Designing a nanobody against a RelE/StbE family toxin

The target was a RelE/StbE family mRNA interferase from Hyphomicrobiales, the toxin of a type II toxin-antitoxin system. Its binding site combined helical surfaces, an exposed strand edge and a loop near the N terminus.

Target sequence: MPTRTRTAVYPCATSGKSSALNISFTADALADLENIHGFISEHDRQSAQNTIARILQSIAMLEQFPLIGRPGRVRSTRELTIPGLPYFAVYRIASETEVDVIGVLHTRMIYPRQDH

Starting nanobody sequence: QVQLQESGGGLVQAGGSLRLSCAASGNILFIIKMGWYRQAPGKERELVAGIEGDGNTNYADSVKGRFTISRDNAKNTVYLQMNSLKPEDTAVYYCAVLGVSSDGNGRIRWYWGQGTQVTVSS

Modelled complex:
């Protein structure tokens, strides 16, 4: 398991594409990341940058392991717990080539989101 | 647009040292990890060193103990300290950044610099 994550971290020089998935963030998910960064930055900017990088590094694993998250509380979504942090990512497998991250939430926040 | 600007390359005698810098600028929202690749004439581009968001580093076997990667998150800048340089280190060195930009469709993408020449003479 650890050796496969290293292969996904740094690209090879080869031009051949194979099983790689694109990982895209919805506007809501980007806003979640910006809010997490902003909240932590009020106390420690270095910690905010490190936290975001760790969240995104975990999400980047979905390129090779799109099913690593658990089936989500919302239909057709999955949830990826971020190791060592009180956050999880909500995502869906949109196609054979696309994973959409639709939220990044603190584990103590109310989810699913209320649309009002 | 995300732009990566490398500097610090040049000509140096074997046994010498160089320090490369790469600053990421533009509409980059988040940087996940940064790294250095190199490509010598007639060879494939290879990973030299990488630094992850949590500070973990990774080096090619050929440079371990001689090269040190570091970063300055406040400046979105990655450095490669190259000591005990050998003629076989001669290559174009490329900065690479894995990140998310405000104008890149919200995708995780690798961004690449234009490269800086390092030449080690005997």
């Amino acid at each position: 398991m650890p050796t496969r994550t290293r292969t996904a971290v740094y690209p090879c020089a080869t031009s051949g594409k194979s099983s790689a998935l694109n990982i895209s963030f919805t506007a809501d998910a980007l806003a979640d990341l910006e809010n997490i960064h902003g909240f932590i930055s009020e106390h420690d900017r270095q910690s905010a940058q490190n936290t975001i990088a760790r969240i995104l590094q975990s999400i980047a694993m979905l390129e090779q392991f799109p099913l690593i998250g658990r089936p989500g509380r919302v239909r057709s979504t999955r949830e990826l717990t971020i190791p060592g942090l009180p956050y999880f990512a909500v995502y869906r497998i949109a196609s054979e080539t696309e994973v959409d991250v639709i939220g990044v939430l603190h584990t103590r926040m109310i989810y699913p989101r209320q649309d009002h | 647009q995300v732009q990566l600007q490398e500097s610090g390359g040049g000509l140096v005698q074997a046994g010498g040292s160089l320090r490369l810098s790469c600053a990421a600028s533009g509409n980059i929202l988040f940087i996940i990890k940064m790294g250095w690749y190199r490509q010598a004439p007639g060879k494939e581009r290879e990973l030299v060193a990488g630094i992850e968001g949590d500070g973990n580093t990774n080096y090619a076997d050929s440079v371990k103990g001689r090269f040190t990667i570091s970063r300055d998150n406040a400046k979105n800048t990655v450095y490669l300290q190259m000591n005990s340089l050998k003629p076989e280190d001669t290559a174009v060195y490329y900065c690479a950044v894995l990140g998310v930009s405000s104008d890149g469709n919200g995708r995780i993408r690798w961004y690449w610099g234009q490269g800086t020449q390092v030449t080690v003479s005997s």

Nothing was tested at the bench; all structures and binding effects were computed. Numbering runs sequentially along each chain, without an antibody scheme. Every mutation was in the binder, and each variant was compared with the working design, the best one so far.

1. I51D and D54E, both in CDR2, left predicted binding essentially unchanged. Position 51 lost its backbone hydrogen bond to target Tyr10. Asp54 had only grazed target Arg54, whereas the longer Glu54 rested against target Asn50. Loss and gain may have cancelled, and the starting nanobody remained the working design.

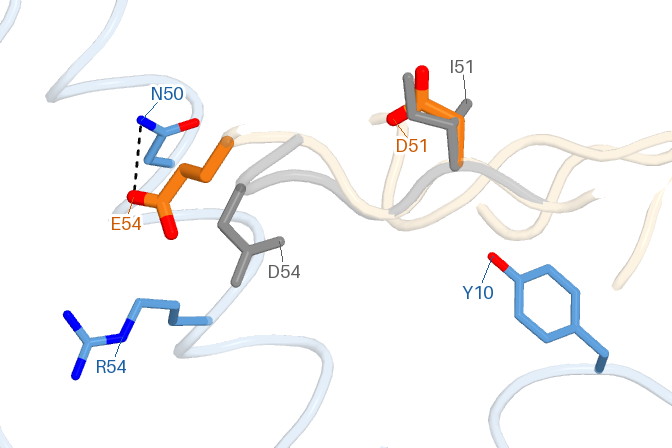
I51D and D54E near target Tyr10, Asn50 and Arg54, with the old binder overlaid on the new pose, old side chains gray, new ones orange and target residues blue. Dashes in these pictures mark polar contacts in a single prediction; the description keeps to bonds found in a majority of the models.

2. With F30Y in CDR1 and N105R in CDR3, predicted affinity rose. Tyr30 kept an aromatic ring against target Leu33, Ile52 and Leu56, though it no longer met Glu34. Asn105 had hardly reached target Ser24, but Arg105 formed a salt bridge with target Asp100. That charge pair plausibly outweighed the loss of hydrogen bonds to the target's N-terminal loop, although neither mutation was tested alone. Both were carried forward.

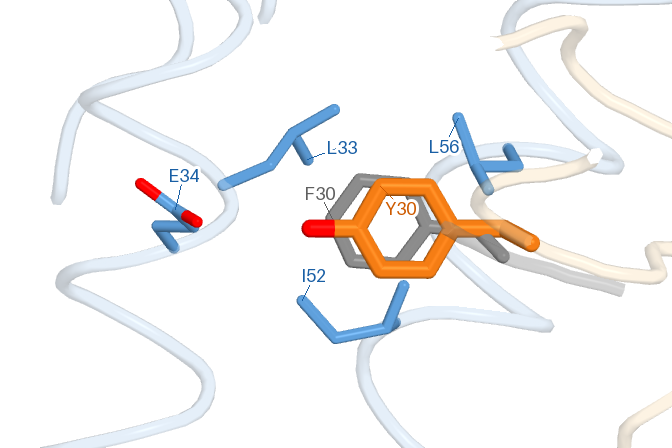
F30Y beside target Leu33, Glu34, Ile52 and Leu56.

3. The variant carrying L29T and E52D was predicted to bind worse. In CDR1, the smaller Thr29 gave up leucine's contact with target Leu30. In CDR2, Asp52 still lay against target Gln57 but lacked glutamate's hydrogen bonds to that residue and to the target Ala8 backbone. Either shortening could have been responsible, and neither was kept.

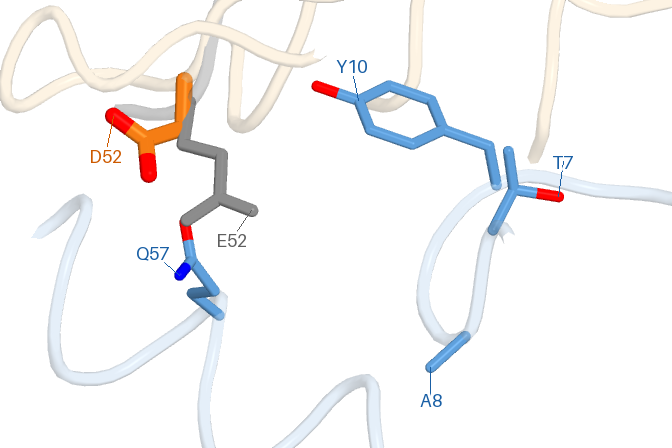
E52D with target Thr7, Ala8, Tyr10 and Gln57.

4. G53L with R105G was computed to be strongly unfavorable. Leu53 in CDR2 gained contact with target Ala53 but lost glycine's backbone hydrogen bond to target Gln57. Removing the Arg105 side chain abolished the salt bridge to target Asp100. The new nonpolar contact apparently could not repay these polar losses, so the working design stood.

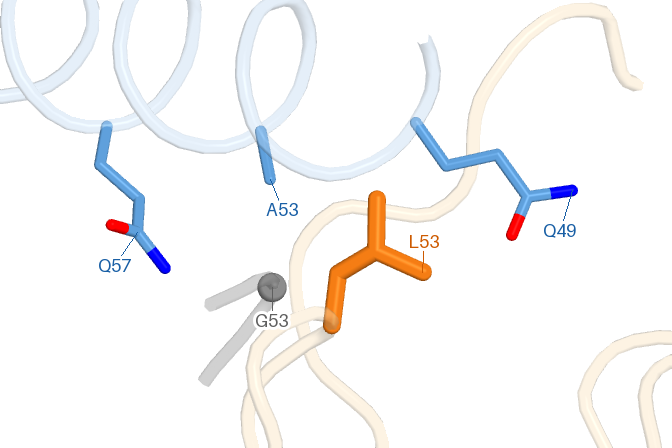
G53L near target Gln49, Ala53 and Gln57.

5. Predicted affinity fell sharply with E52D and V100T. Asp52 again lacked glutamate's hydrogen bonds. In CDR3, Val100 had nestled against target Phe25 and Leu56, which Thr100 only brushed. Threonine resembles valine in shape, but its hydroxyl probably suited this hydrophobic patch poorly. Both mutations were discarded.

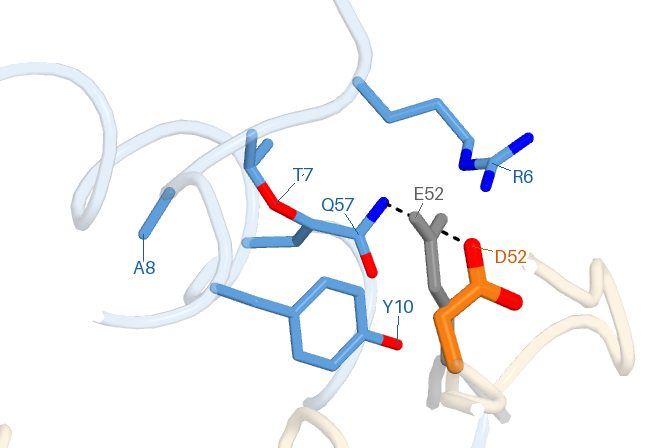
E52D among target Arg6, Thr7, Ala8, Tyr10 and Gln57.

6. Y30P and I32Y, both in CDR1, greatly reduced predicted binding. Pro30 touched target Gln49 and Ile52 but lost the ring's contacts with Leu33 and Leu56. Tyr32 retained isoleucine's partners, target Leu56 and Gln57, and added Ala53 and Ala60. The binder also shifted on the target, suggesting that a constrained backbone or added bulk disturbed the loop's fit. The pair was dropped.

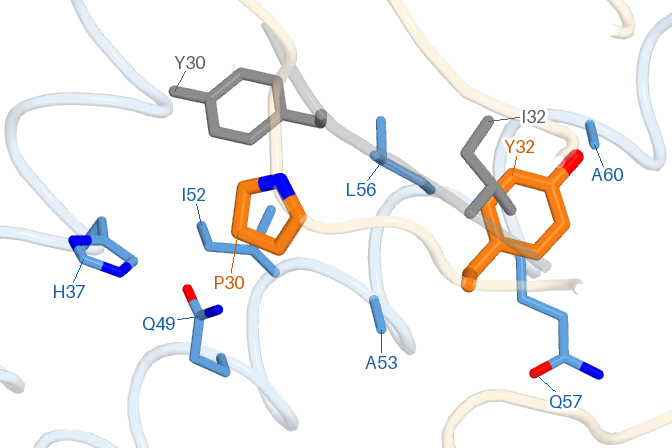
Y30P and I32Y facing target Gln49, Ile52, Ala53, Leu56, Gln57 and Ala60.

7. The I31R and G106M variant was predicted to bind much worse. Neither residue at position 31 made lasting contact with the target. Met106 in CDR3 preserved the backbone hydrogen bond to target Phe25 and reached target Leu30, while binder Leu29 lost Leu30 and binder Tyr30 lost target Leu33. Either mutation might have unsettled CDR1, and neither was retained.

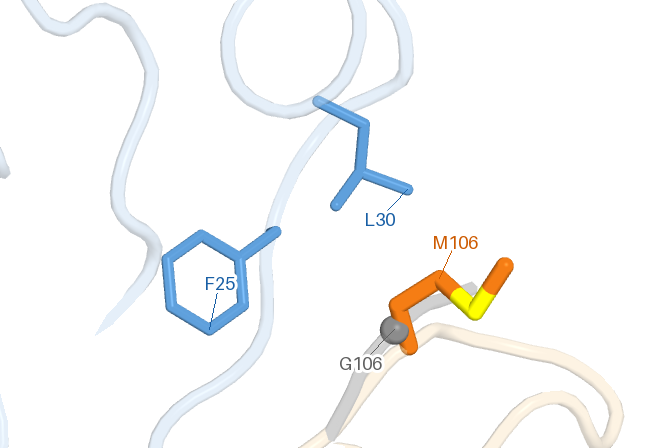
G106M beside target Phe25 and Leu30.

8. K33S in CDR1 and W110R in CDR3 improved predicted binding. Lys33 had hydrogen-bonded to the target Thr7 backbone, whereas the small Ser33 sat against target Val9. Trp110 had only skimmed target Val9 and Tyr10, but Arg110 made a salt bridge with target Glu63. A better fit to the loop, the new charge pair or both may have helped. These mutations joined the working design.

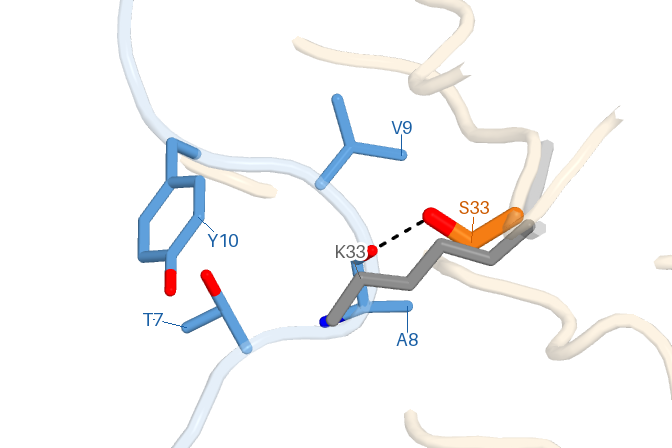
K33S alongside target Thr7, Ala8, Val9 and Tyr10.

9. After S33P and R107K, predicted affinity fell. Pro33 lost serine's contact with target Val9. In CDR3, Lys107 lay against target Ser24 without reproducing arginine's salt bridge to target Glu98. Positive charge alone thus did not preserve the pairing, perhaps because it needed arginine's reach and broad guanidinium group. The variant was set aside.

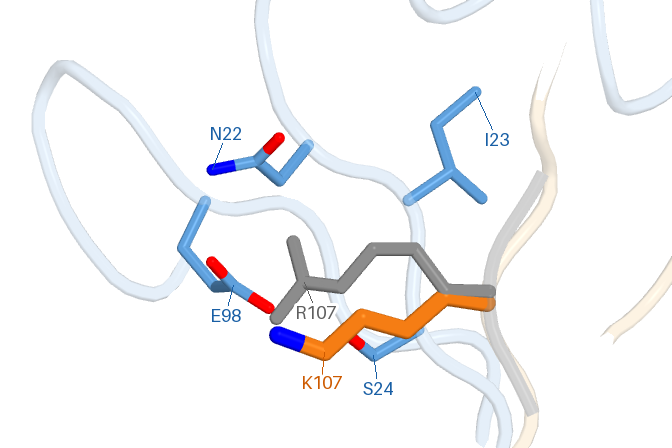
R107K with target Asn22, Ile23, Ser24 and Glu98.

10. G35D with D54N was computed to be unfavorable. Gly35 in CDR1 had grazed target Val9, while Asp35 found no stable partner. Neutral Asn54 loosened the contact that aspartate had made with positively charged target Arg54. The binder shifted, and its Arg110 lost the bridge to target Glu63, possibly because position 35 had little room for a charged side chain. Neither mutation was adopted.

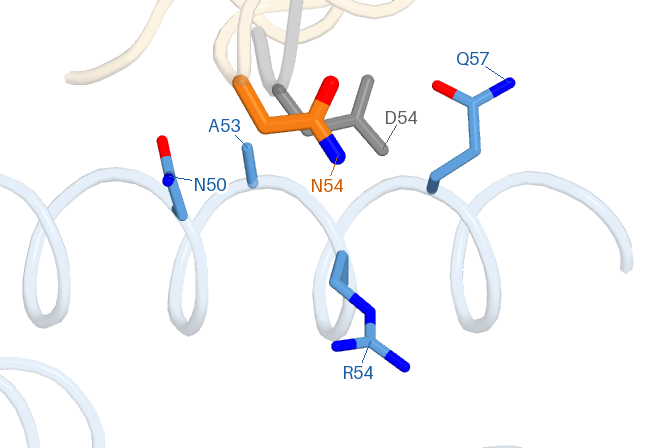
D54N near target Asn50, Ala53, Arg54 and Gln57.

11. Predicted binding was greatly reduced by V100A and R107F. Ala100 lost valine's contact with target Phe25 and scarcely reached Leu56. Phe107 could not pair with target Glu98 and only skimmed the strand around target Ser24. CDR3 thus surrendered both hydrophobic packing and a salt bridge, which probably explained the size of the drop. The working design stayed as it was.

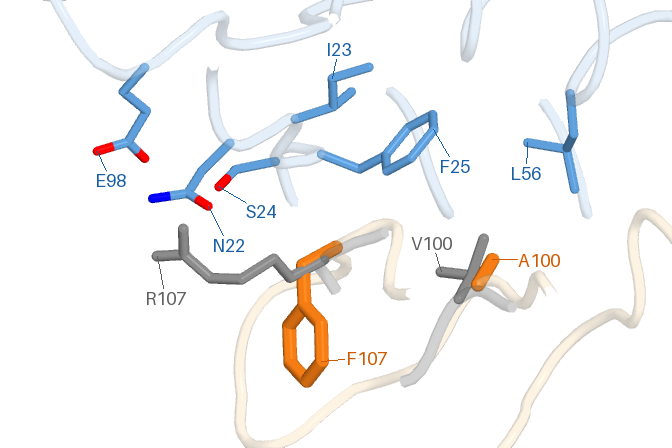
V100A and R107F with target Ile23, Ser24, Phe25, Leu56 and Glu98.

12. The variant with E52T and G106V was predicted to bind better. Thr52 lay against target Tyr10 and Gln57, and although glutamate's hydrogen bond to Gln57 disappeared, binder Asp54 now supplied one. Val106 kept the backbone hydrogen bond to target Phe25 and added packing against Phe25 and Leu30, while binder Leu29 lost Leu30. Valine's branched, strand-favoring side chain may have suited this strand edge, but its share of the gain was not isolated. Both mutations were carried forward.

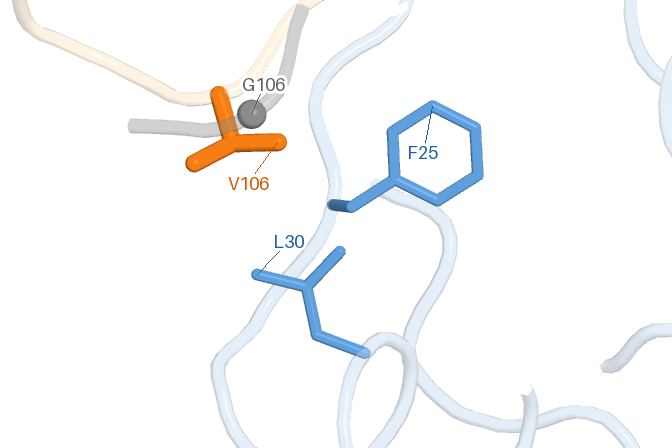
G106V beside target Phe25 and Leu30.

13. I108N and R110F, both in CDR3, were computed to be highly unfavorable. Ile108 had fitted against target Ile23, Phe25 and Ala60. Polar Asn108 kept the backbone hydrogen bond and contact with Ile23 but lost the others. Phe110 touched target Pro11, Cys12 and Glu63 without a salt bridge. Lost hydrophobic packing at 108 was a likely cause, and the pair was rejected.

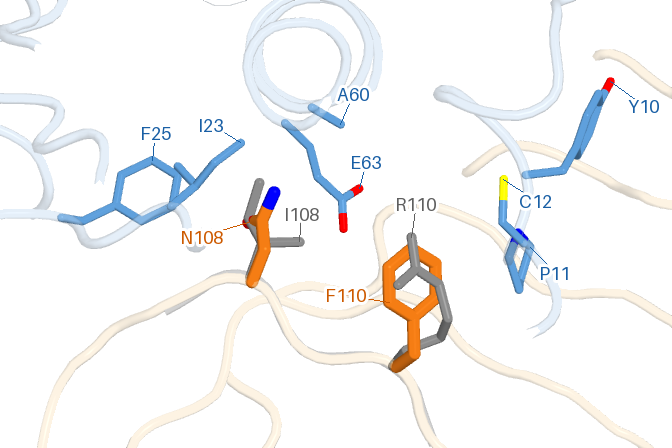
I108N and R110F among target Pro11, Cys12, Ile23, Phe25, Ala60 and Glu63.

14. With G53A and R110S, predicted binding was about the same. Ala53, like glycine, made only marginal contact. Ser110 lost the salt bridge to target Glu63 and most of the contact with Pro11, while binder Ile32 gained a backbone hydrogen bond to target Gln57. The bridge therefore seemed dispensable, which pointed further toward I108N in the preceding variant. The working design was not replaced.

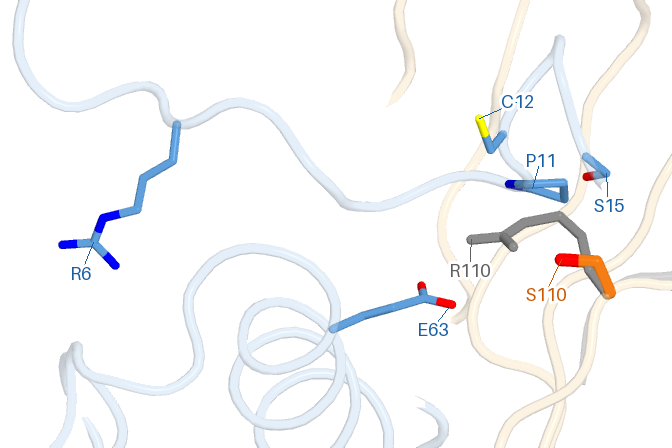
R110S near target Arg6, Pro11, Cys12, Ser15 and Glu63.

15. Predicted affinity fell steeply with I32L and V100Q. Ile32 had contacted target Leu56 and Gln57, and Val100 target Phe25 and Leu56. The new complex could not be modelled reliably, so its contacts offered no explanation. Altered branching and a polar amide around target Leu56 were possible causes. Neither mutation was kept.

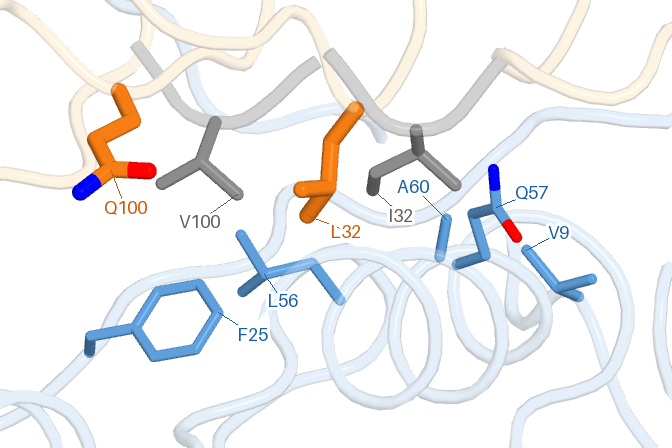
I32L and V100Q with target Val9, Phe25, Leu56, Gln57 and Ala60.

16. G50Y and V106L gave a variant predicted to bind worse. In CDR2, Tyr50 merely exchanged a faint contact with target Tyr10 for one with Arg6. Leu106 retained the backbone hydrogen bond to target Phe25 and contact with Leu30, but no longer packed against Phe25. Leucine may have fitted less snugly than valine, or the tyrosine may have been too bulky. Both were dropped.

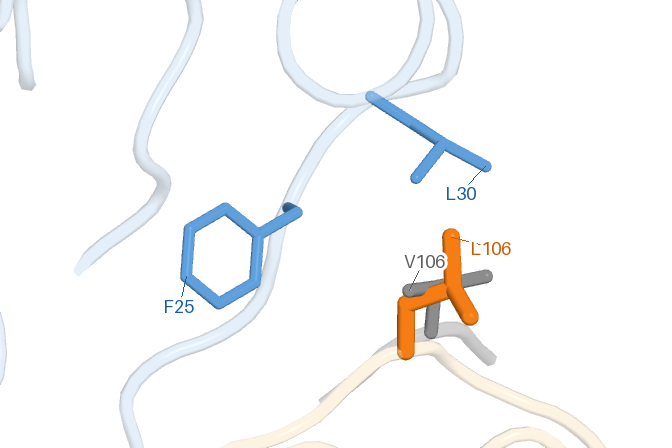
V106L beside target Phe25 and Leu30.

17. I32F with R107S was computed to be very unfavorable. It placed a bulky ring where isoleucine had met target Leu56 and Gln57. It also removed an arginine that had lain along target Asn22, Ile23 and Ser24, hydrogen-bonding to Ser24 and pairing with Glu98. No trustworthy pose emerged, so the cause remained uncertain, and the variant was discarded.

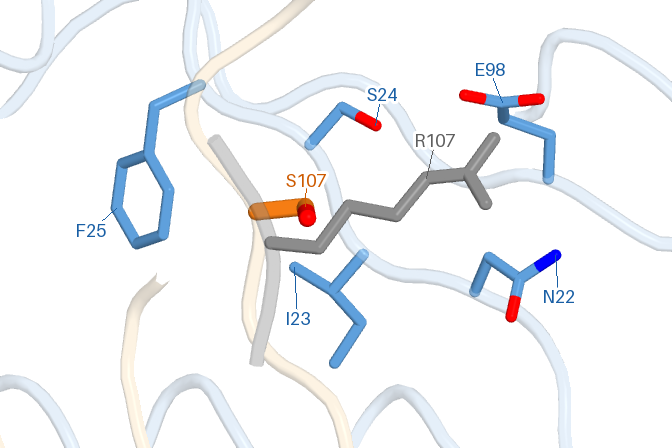
R107S with target Asn22, Ile23, Ser24, Phe25 and Glu98.

The best design overall was variant 12, which carried F30Y, K33S, E52T, N105R, G106V and W110R and was predicted to bind far better than the starting nanobody.

Final sequence: QVQLQESGGGLVQAGGSLRLSCAASGNILYIISMGWYRQAPGKERELVAGITGDGNTNYADSVKGRFTISRDNAKNTVYLQMNSLKPEDTAVYYCAVLGVSSDGRVRIRRYWGQGTQVTVSS

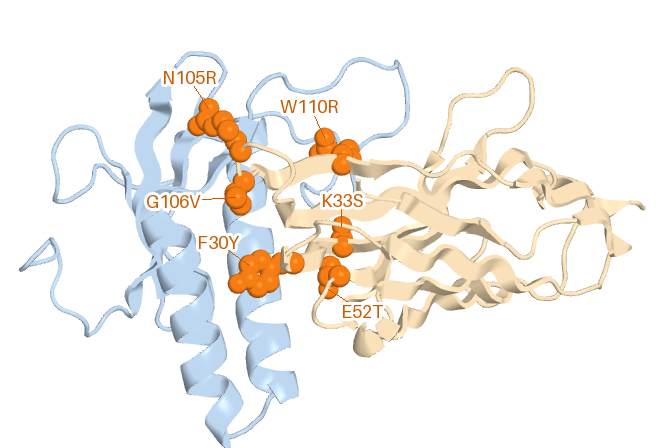
The whole final complex, with the target pale blue, the binder pale orange and side chains that differ from the start as orange spheres.

Against this target, the predictions favored a CDR3 that paired its backbone with target Ile23 and Phe25 and covered the adjoining hydrophobic surface with the branched side chains of Val100, Val106 and Ile108. They also favored arginines at binder positions 105 and 107, facing target Glu98 and Asp100. Binder Arg110 paired with target Glu63 but appeared replaceable.

On the target helices, the preferred binder offered an aromatic ring at 30, isoleucine at 32 and an acidic residue at 54. Its small Ser33 and Thr52 met the target's N-terminal loop, supported by framework Tyr37 and Leu47. Because mutations came in pairs, these individual preferences remained inferences. The predictions disfavored variants with polar residues at 100 or 108, alanine at 100, proline at 30 or 33, aromatic rings at 32, longer side chains than valine at 106, or the loss of arginine at 105 or 107.